User: The target is the toxin component of a Bacillota toxin-antitoxin system: MLTDLFLAQLKQWAAEDPEITALLVVGSYARGTNKADSDLDLVILTSRKADMVKGPSFVARFGDVERQQTEEYGACTSVRAWYRDGREIEFGLVEPSWASVPLDSGTHRVLSDGYLVLADKEGLFTDLKL
The starting binder is a nanobody: QVQLQESGGGLVQPGGSLRLSCAASGLTSNNYDMSWYRQAPGKERELVATTTGGGGSTQYADSVKGRFTISRDNAKNTVSLQMNSLKPEDTAVYYCNLFISIRIYYHEYWGQGTQVTVSS

Modelled complex:
């Protein structure tokens, strides 16, 4: 459920936080094939991944968190939040090198399945060829 | 950083058994697939056995069905391959493979390989 208010909150977060280089929507919400029970999948490019998960969690900015789970997948840290309003959001944290050209085959697959750019402070996605 | 460490290879007589093990580090989830591949000299690398994450299934190459058993310890991020009734044709370098396939991230990792030799 990607409302105009929530999109504005995401864009404002990326703009205010100097450690966020880019912010993408991926998965079914990026393709417009999401269902009512689909989770929202976000990719956050940041140079200070570990700092973003310390202390008060950034996920609390977007609502009342019922529970959250952090999982490590090597270069990707996944922070999943379940909000009391029923939203489920996965925040995928990666270093900006995740989008370095030539693209790693895994990154290429994520982007080829569909993505929307909410923020891109360094123009990493402006002329990206898939 | 995901790293794979294989162990358990060696020399064994035909009809013998070996147990291979592969431990993955750098992960705190079970949501990935683990597999064993093998490559004999002069041949292409082939899938031997695979186990999927999230309460998944197992699959085996026809040549090893009934003799090999893949098992997984999610608490330790470890996969094992019990190899029974070994034949000279099973001689190969065995490679551990780990595949992350989540919506926000795809990546494949390979171990360095462990030699299995079945010879009298």
């Amino acid at each position: 459920m990607l409302t105009d208010l929530f999109l504005a909150q995401l864009k404002q977060w990326a703009a205010e936080d100097p450690e966020i280089t880019a912010l993408l929507v991926v998965g079914s919400y990026a393709r417009g094939t999401n269902k009512a029970d689909s989770d929202l999948d976000l990719v956050i490019l940041t140079s200070r991944k570990a700092d973003m998960v310390k202390g008060p969690s950034f996920v609390a900015r977007f609502g009342d968190v019922e529970r959250q789970q952090t999982e490590e997948y090597g270069a990707c840290t996944s922070v999943r939040a379940w909000y009391r309003d029923g939203r489920e959001i996965e925040f995928g944290l990666v270093e900006p090198s995740w989008a370095s050209v030539p693209l790693d085959s895994g990154t290429h697959r994520v982007l080829s399945d569909g993505y929307l750019v909410l923020a891109d402070k360094e123009g990493l996605f402006t002329d990206l060829k898939l | 950083q995901v790293q794979l460490q294989e162990s358990g290879g060696g020399l064994v007589q035909p009809g013998g058994s070996l147990r291979l093990s592969c431990a993955a580090s750098g992960l705190t989830s079970n949501n990935y697939d683990m597999s064993w591949y093998r490559q004999a000299p002069g041949k292409e690398r082939e899938l031997v056995a695979t186990t999927t994450g999230g309460g998944g299934s197992t699959q085996y190459a026809d040549s090893v069905k009934g003799r090999f058993t893949i098992s997984r310890d999610n608490a330790k991020n470890t996969v094992s391959l019990q190899m029974n009734s070994l034949k000279p044709e099973d001689t190969a370098v065995y490679y551990c493979n780990l595949f992350i396939s989540i919506r926000i991230y795809y990546h494949e990792y390979w171990g360095q390989g462990t030699q299995v030799t079945v010879s009298s």
How does it sit?

Expert: All structures and binding effects here are computed predictions, with no experimental measurements behind them. Numbering runs sequentially along each chain.

In the binder's CDR3, Arg103 forms salt bridges with target Asp39 and Asp41. Ile104 rests on the target's strands, Tyr105 reaches target Trp98, and Tyr106 lies against a helix. In CDR1, Thr28 pairs backbones with target Glu72. Binder residues from both loops surround target Tyr73. This is our first working design.

User: Is the Asn31Gln+Ile102Met+Tyr106Trp mutant a stronger or weaker binder?

Expert: Much weaker, by prediction. Originally, Ile102 touches target Tyr73, Asn31 grazes it, and Tyr106 meets the helix. The mutant has no reliable placement, so crowding by larger side chains is only a guess.

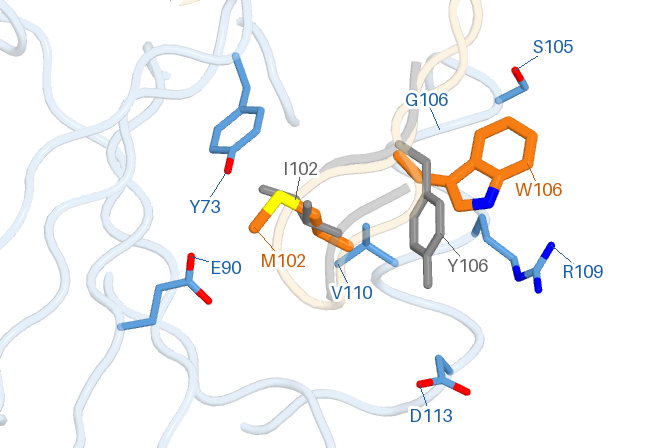
Tyr106Trp and Ile102Met near target Tyr73 and Arg109, with old side chains gray, new ones orange and target residues blue. The close-ups each come from a single predicted structure, whose polar contacts are dashed; the text goes by what most predictions agree on, which may be fewer bonds.

User: Would Ile102Val+Ile104Thr+Tyr109Gln lose grip on the target?

Expert: Yes, its predicted grip loosens sharply, leaving no dependable pose. Ile104 had contacted target Asp41, Val43, Cys76 and Glu90. Smaller, polar threonine may fill that patch poorly, though the other mutations, both near target Tyr73, could contribute.

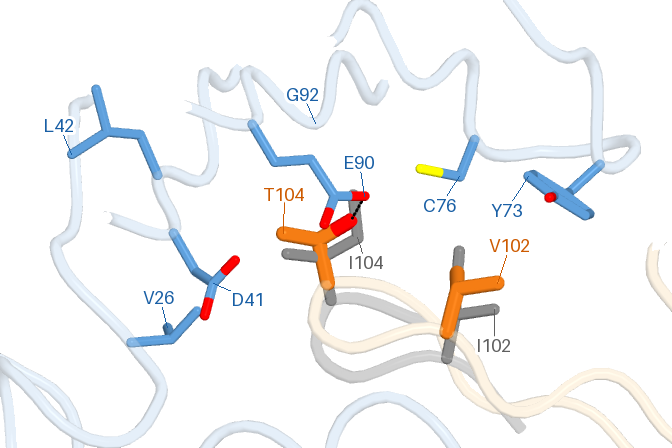
Ile104Thr and Ile102Val beside target Asp41, Tyr73 and Cys76.

User: Is Ser29Tyr+Tyr106Leu an upgrade or a downgrade?

Expert: A predicted downgrade. Binder position 29 loses its hydrogen bond and packing with target Tyr73, and Leu106 misses target Val110. A new hydrogen bond from binder His107 to target Asp104 apparently cannot compensate.

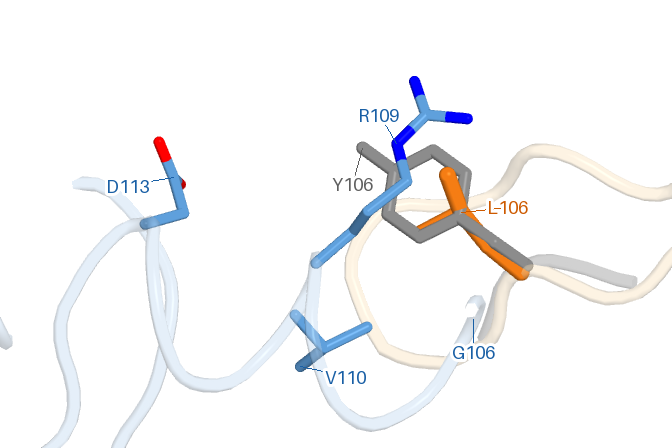
Tyr106Leu beside target Gly106, Arg109 and Val110.

User: Does Ile102Leu+Tyr105Phe impair binding?

Expert: No, it improves predicted binding and becomes the working design. Leu102 still meets target Tyr73, and Phe105 keeps target Tyr73, Ala75, Cys76 and Trp98, suggesting the hydroxyl is dispensable. Binder Ile104 gains target Ser78 and Gly92, so the loop may sit better, although Arg103 approaches the like-charged target Arg80.

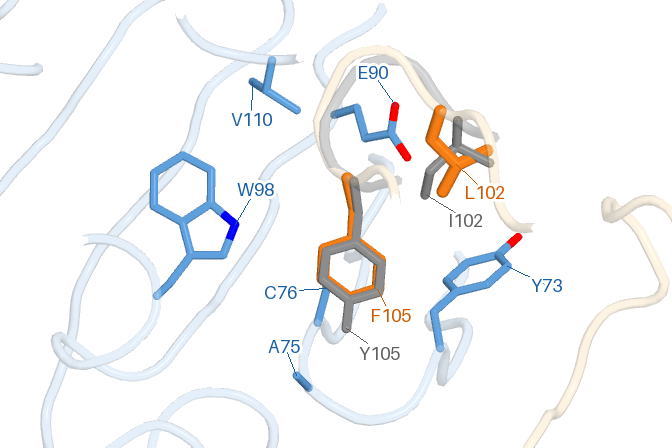
Tyr105Phe and Ile102Leu with target Tyr73, Cys76 and Trp98.

User: Is Thr28Gln+Arg103Lys+Tyr106Ser stronger or weaker than that design?

Expert: Stronger, as modelled, and all three mutations carry forward. Gln28 keeps the backbone pairing with target Glu72. Lys103 retains both salt bridges without lying close to target Arg80, perhaps easing repulsion. Ser106 trades some helix packing for a hydrogen bond to target Arg109, while His107 bonds to target Asp104. No single mutation can take the credit.

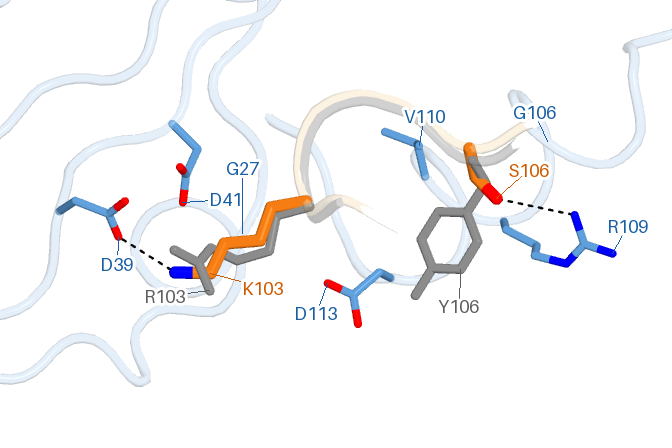
Arg103Lys and Tyr106Ser with target Asp39, Asp41 and Arg109.

User: Would Ile104Leu+Phe105Leu+Tyr109Leu loosen the grip?

Expert: Yes, greatly, in the prediction, and no clear pose emerges. Ile104 and Phe105 had covered the target's strands and its Trp98, while Tyr109 was peripheral. Leucine is hydrophobic too, so shape probably matters here.

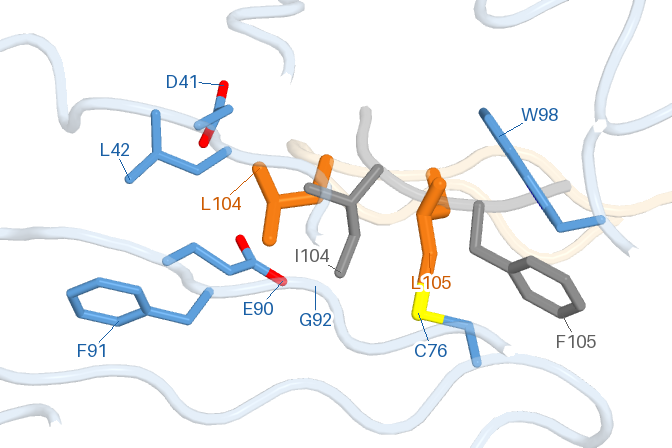
Ile104Leu and Phe105Leu near target Asp41, Cys76 and Trp98.

User: Is Ser29Asp+His107Pro an upgrade or a downgrade?

Expert: A large computed downgrade, without a trustworthy pose. Ser29 had hydrogen-bonded to target Glu71 and Tyr73, and His107 to target Asp104. Aspartate may repel that glutamate, and proline may distort CDR3.

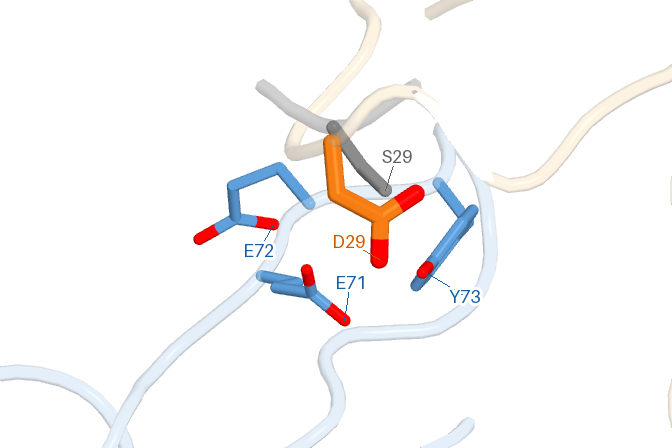
Ser29Asp, overlaid on the earlier pose, by target Glu71 and Tyr73.

User: Does Ile104Tyr+Tyr109His impair binding?

Expert: Yes, predicted binding suffers badly, and the placement is uncertain. Tyr109 only brushed the target, whereas Ile104 fitted against target Val43, Gly92 and their neighbours. A bulky ring may not fit there.

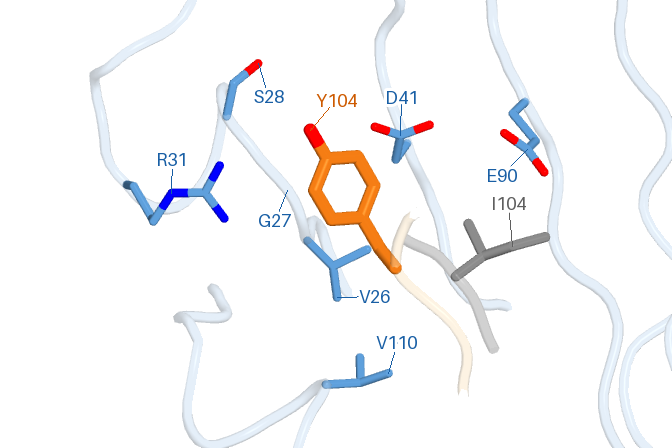
Ile104Tyr near target Val26, Asp41 and Glu90.

User: Is Leu27Arg+Gln28His a stronger or weaker binder?

Expert: Far weaker, as computed. Arg27 gains a salt bridge to target Glu72 but abandons target Tyr73. His28 loses the backbone pairing, and Ser29 its bond to target Glu71. An added charge pair seems a poor substitute for that close fit.

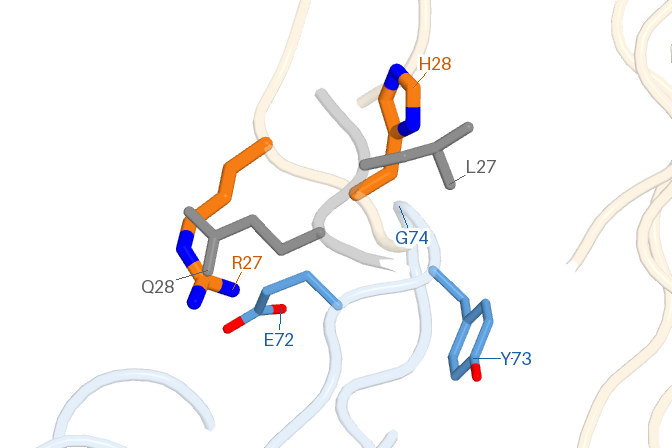
Gln28His and Leu27Arg along target Glu72, Tyr73 and Gly74.

User: Would Gly26Met+Leu102Phe+Phe105Leu lose grip?

Expert: Yes, a severe loss is expected. Gly26 had skimmed the target, while Leu102 and Phe105 both pressed on target Tyr73. Swapping their shapes may spoil the packing, but there is no reliable pose to confirm it.

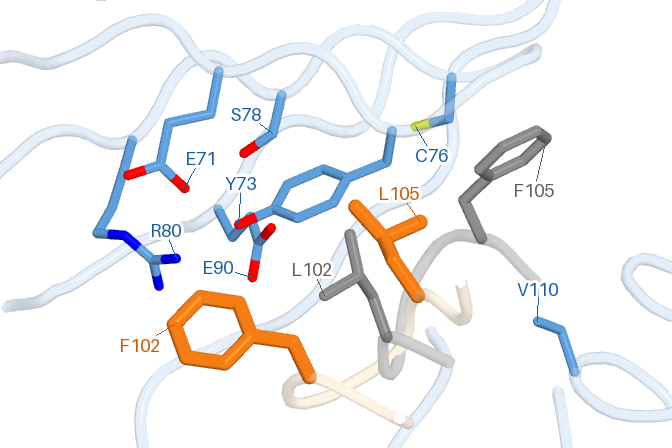
Phe105Leu and Leu102Phe around target Tyr73 and Cys76.

User: Is Ser29Arg+Leu102Phe an upgrade or a downgrade?

Expert: A steep predicted downgrade, with no settled placement. Ser29 and Leu102 both touched target Tyr73. Larger replacements could crowd it and sacrifice the serine's hydrogen bonds.

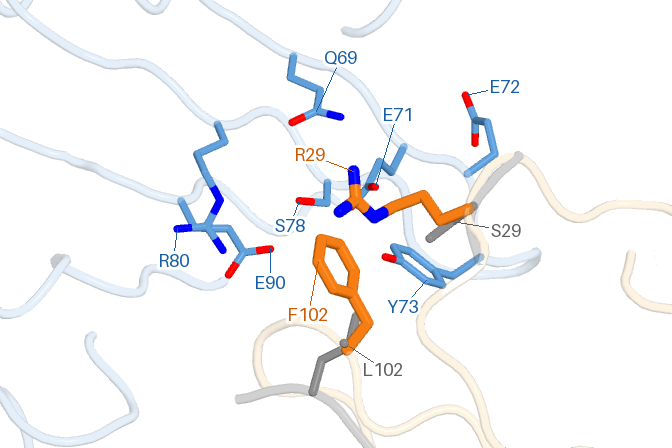
Ser29Arg and Leu102Phe, overlaid on the earlier pose, near target Glu71 and Tyr73.

User: Does Ser101Asn+His107Gly impair binding?

Expert: No, modelled binding improves, making this the working design. Asn101 grazes target Arg109, where serine had no steady contact, and Gly107 gives up the bond to target Asp104. The gains lie elsewhere: binder Gly26 pairs backbones with target Gly74, and Ser106 settles against target Arg109. The benefit may therefore come through loop shape.

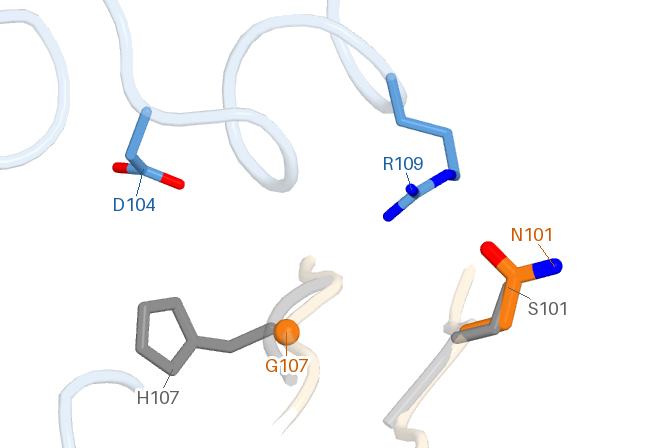
His107Gly and Ser101Asn with target Asp104 and Arg109.

User: Is Gly26Leu+Leu102Phe+Lys103His stronger or weaker than that design?

Expert: Much weaker, by prediction. Leu26 keeps the backbone bond and Phe102 still touches target Tyr73, but His103 loses the salt bridges to target Asp39 and Asp41. Shorter and mostly neutral, histidine probably suits that acidic pair poorly, though its effect is not isolated.

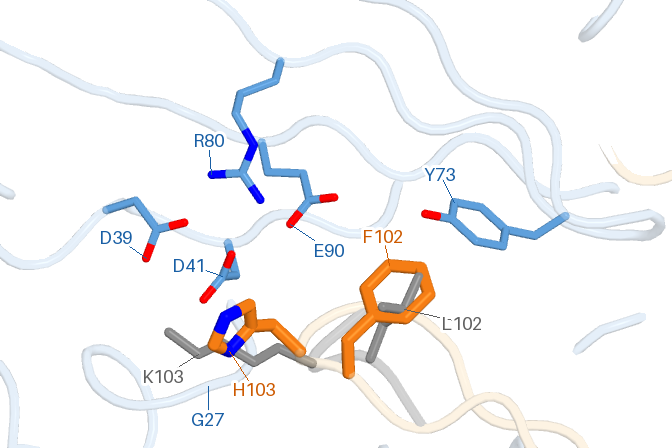
Lys103His and Leu102Phe with target Asp39, Asp41 and Tyr73.

User: Would Ser29Arg+Leu102Asn loosen the grip?

Expert: Yes, the computed grip loosens greatly. Arg29 gains a salt bridge to target Glu71 and a hydrogen bond to target Gln69, but leaves target Tyr73. Leu27 also leaves that ring, Asn102 hardly reaches it, and both CDR1 backbone pairings disappear. The new polar contacts seem to cost the loop its seating.

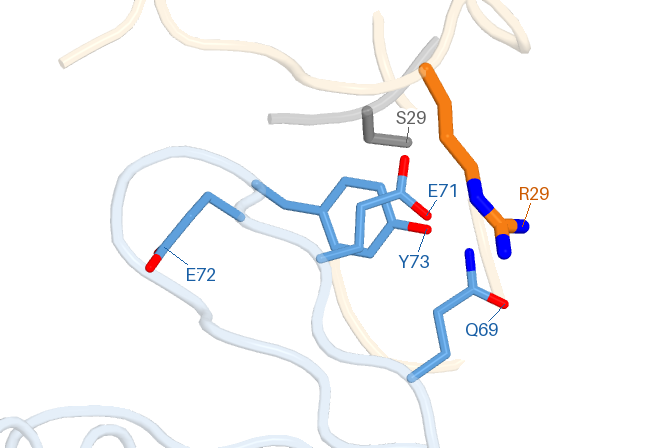
Ser29Arg beside target Gln69, Glu71 and Tyr73.

User: Is Gln28Glu+Ser29Trp an upgrade or a downgrade?

Expert: A major downgrade, as modelled. Both positions lose their hold on the target stretch from Glu71 to Tyr73, although binder Tyr32 gains a hydrogen bond to its backbone. Charge repulsion and tryptophan's bulk are plausible causes.

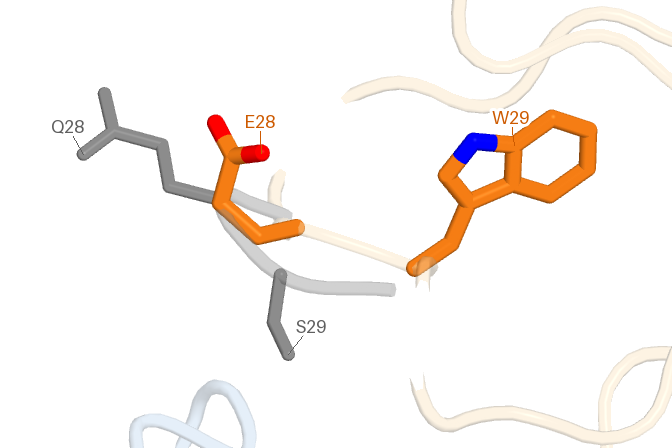
Ser29Trp and Gln28Glu, with the old binder overlaid on the new pose and no target residue near enough to draw.

User: Does Gly26Glu+Phe99Leu+Ile100Arg impair binding?

Expert: Yes, heavily, in the prediction, and no convincing pose remains. Gly26 had bonded to target Gly74, Phe99 leaned on target Arg109, and Ile100 on target Tyr73. Introducing charges and removing a ring may disrupt those contacts.

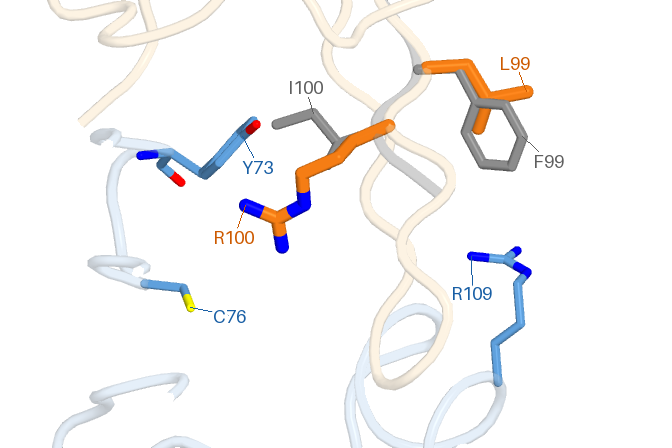
Ile100Arg and Phe99Leu, overlaid on the earlier pose, near target Tyr73 and Arg109.

User: Is Leu27Phe+Tyr109Ile a stronger or weaker binder?

Expert: It is predicted to be far weaker. Binder position 27 still meets target Tyr73, and position 109 has no steady contact before or after. Ser106 loses its packing against target Arg109, but the contacts do not explain so large a drop.

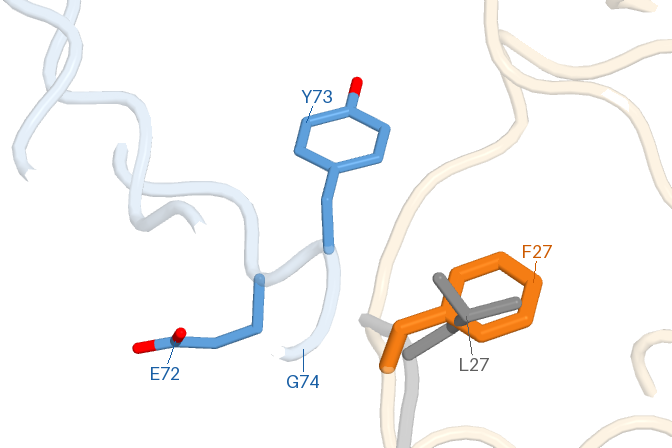
Leu27Phe beside target Glu72, Tyr73 and Gly74.

User: Which design is best overall?

Expert: The one carrying Thr28Gln+Ser101Asn+Ile102Leu+Arg103Lys+Tyr105Phe+Tyr106Ser+His107Gly. It has a confidently modelled interface and is predicted to bind far better than the start.

Its sequence is: QVQLQESGGGLVQPGGSLRLSCAASGLQSNNYDMSWYRQAPGKERELVATTTGGGGSTQYADSVKGRFTISRDNAKNTVSLQMNSLKPEDTAVYYCNLFINLKIFSGEYWGQGTQVTVSS

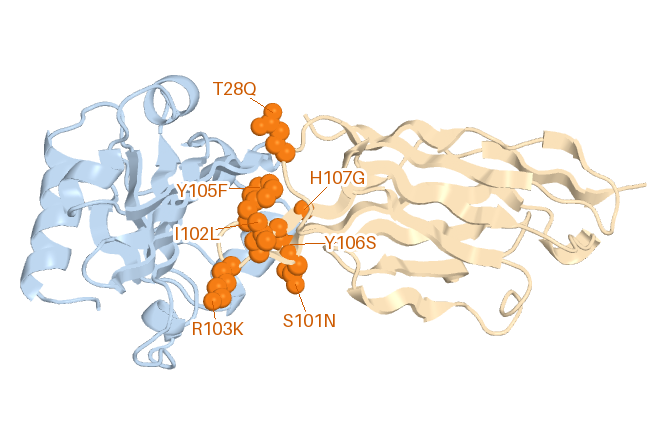
The whole final complex, with the target pale blue, the binder pale orange and side chains that differ from the start as orange spheres.

User: What does this target want from a binder?

Expert: The predictions favor enclosing target Tyr73 with hydrophobic Leu27, Ile100, Leu102 and Phe105, while small, polar Ser29 and Asn31 hydrogen-bond to it and to target Glu71. Binder positions 26 and 28 add backbone pairing with target Gly74 and Glu72.

In CDR3, they favor a positive charge at 103 for target Asp39 and Asp41, isoleucine at 104 against the strands, and an aromatic ring at 105 reaching target Trp98. Phe99 and Ser106 hold target Arg109.

They disfavor bulk or charge at binder position 29, phenylalanine or asparagine at 102, replacing Ile104, leucine at 105, and salt bridges gained at the expense of backbone pairing. Because every mutant combines mutations, these preferences remain inferences.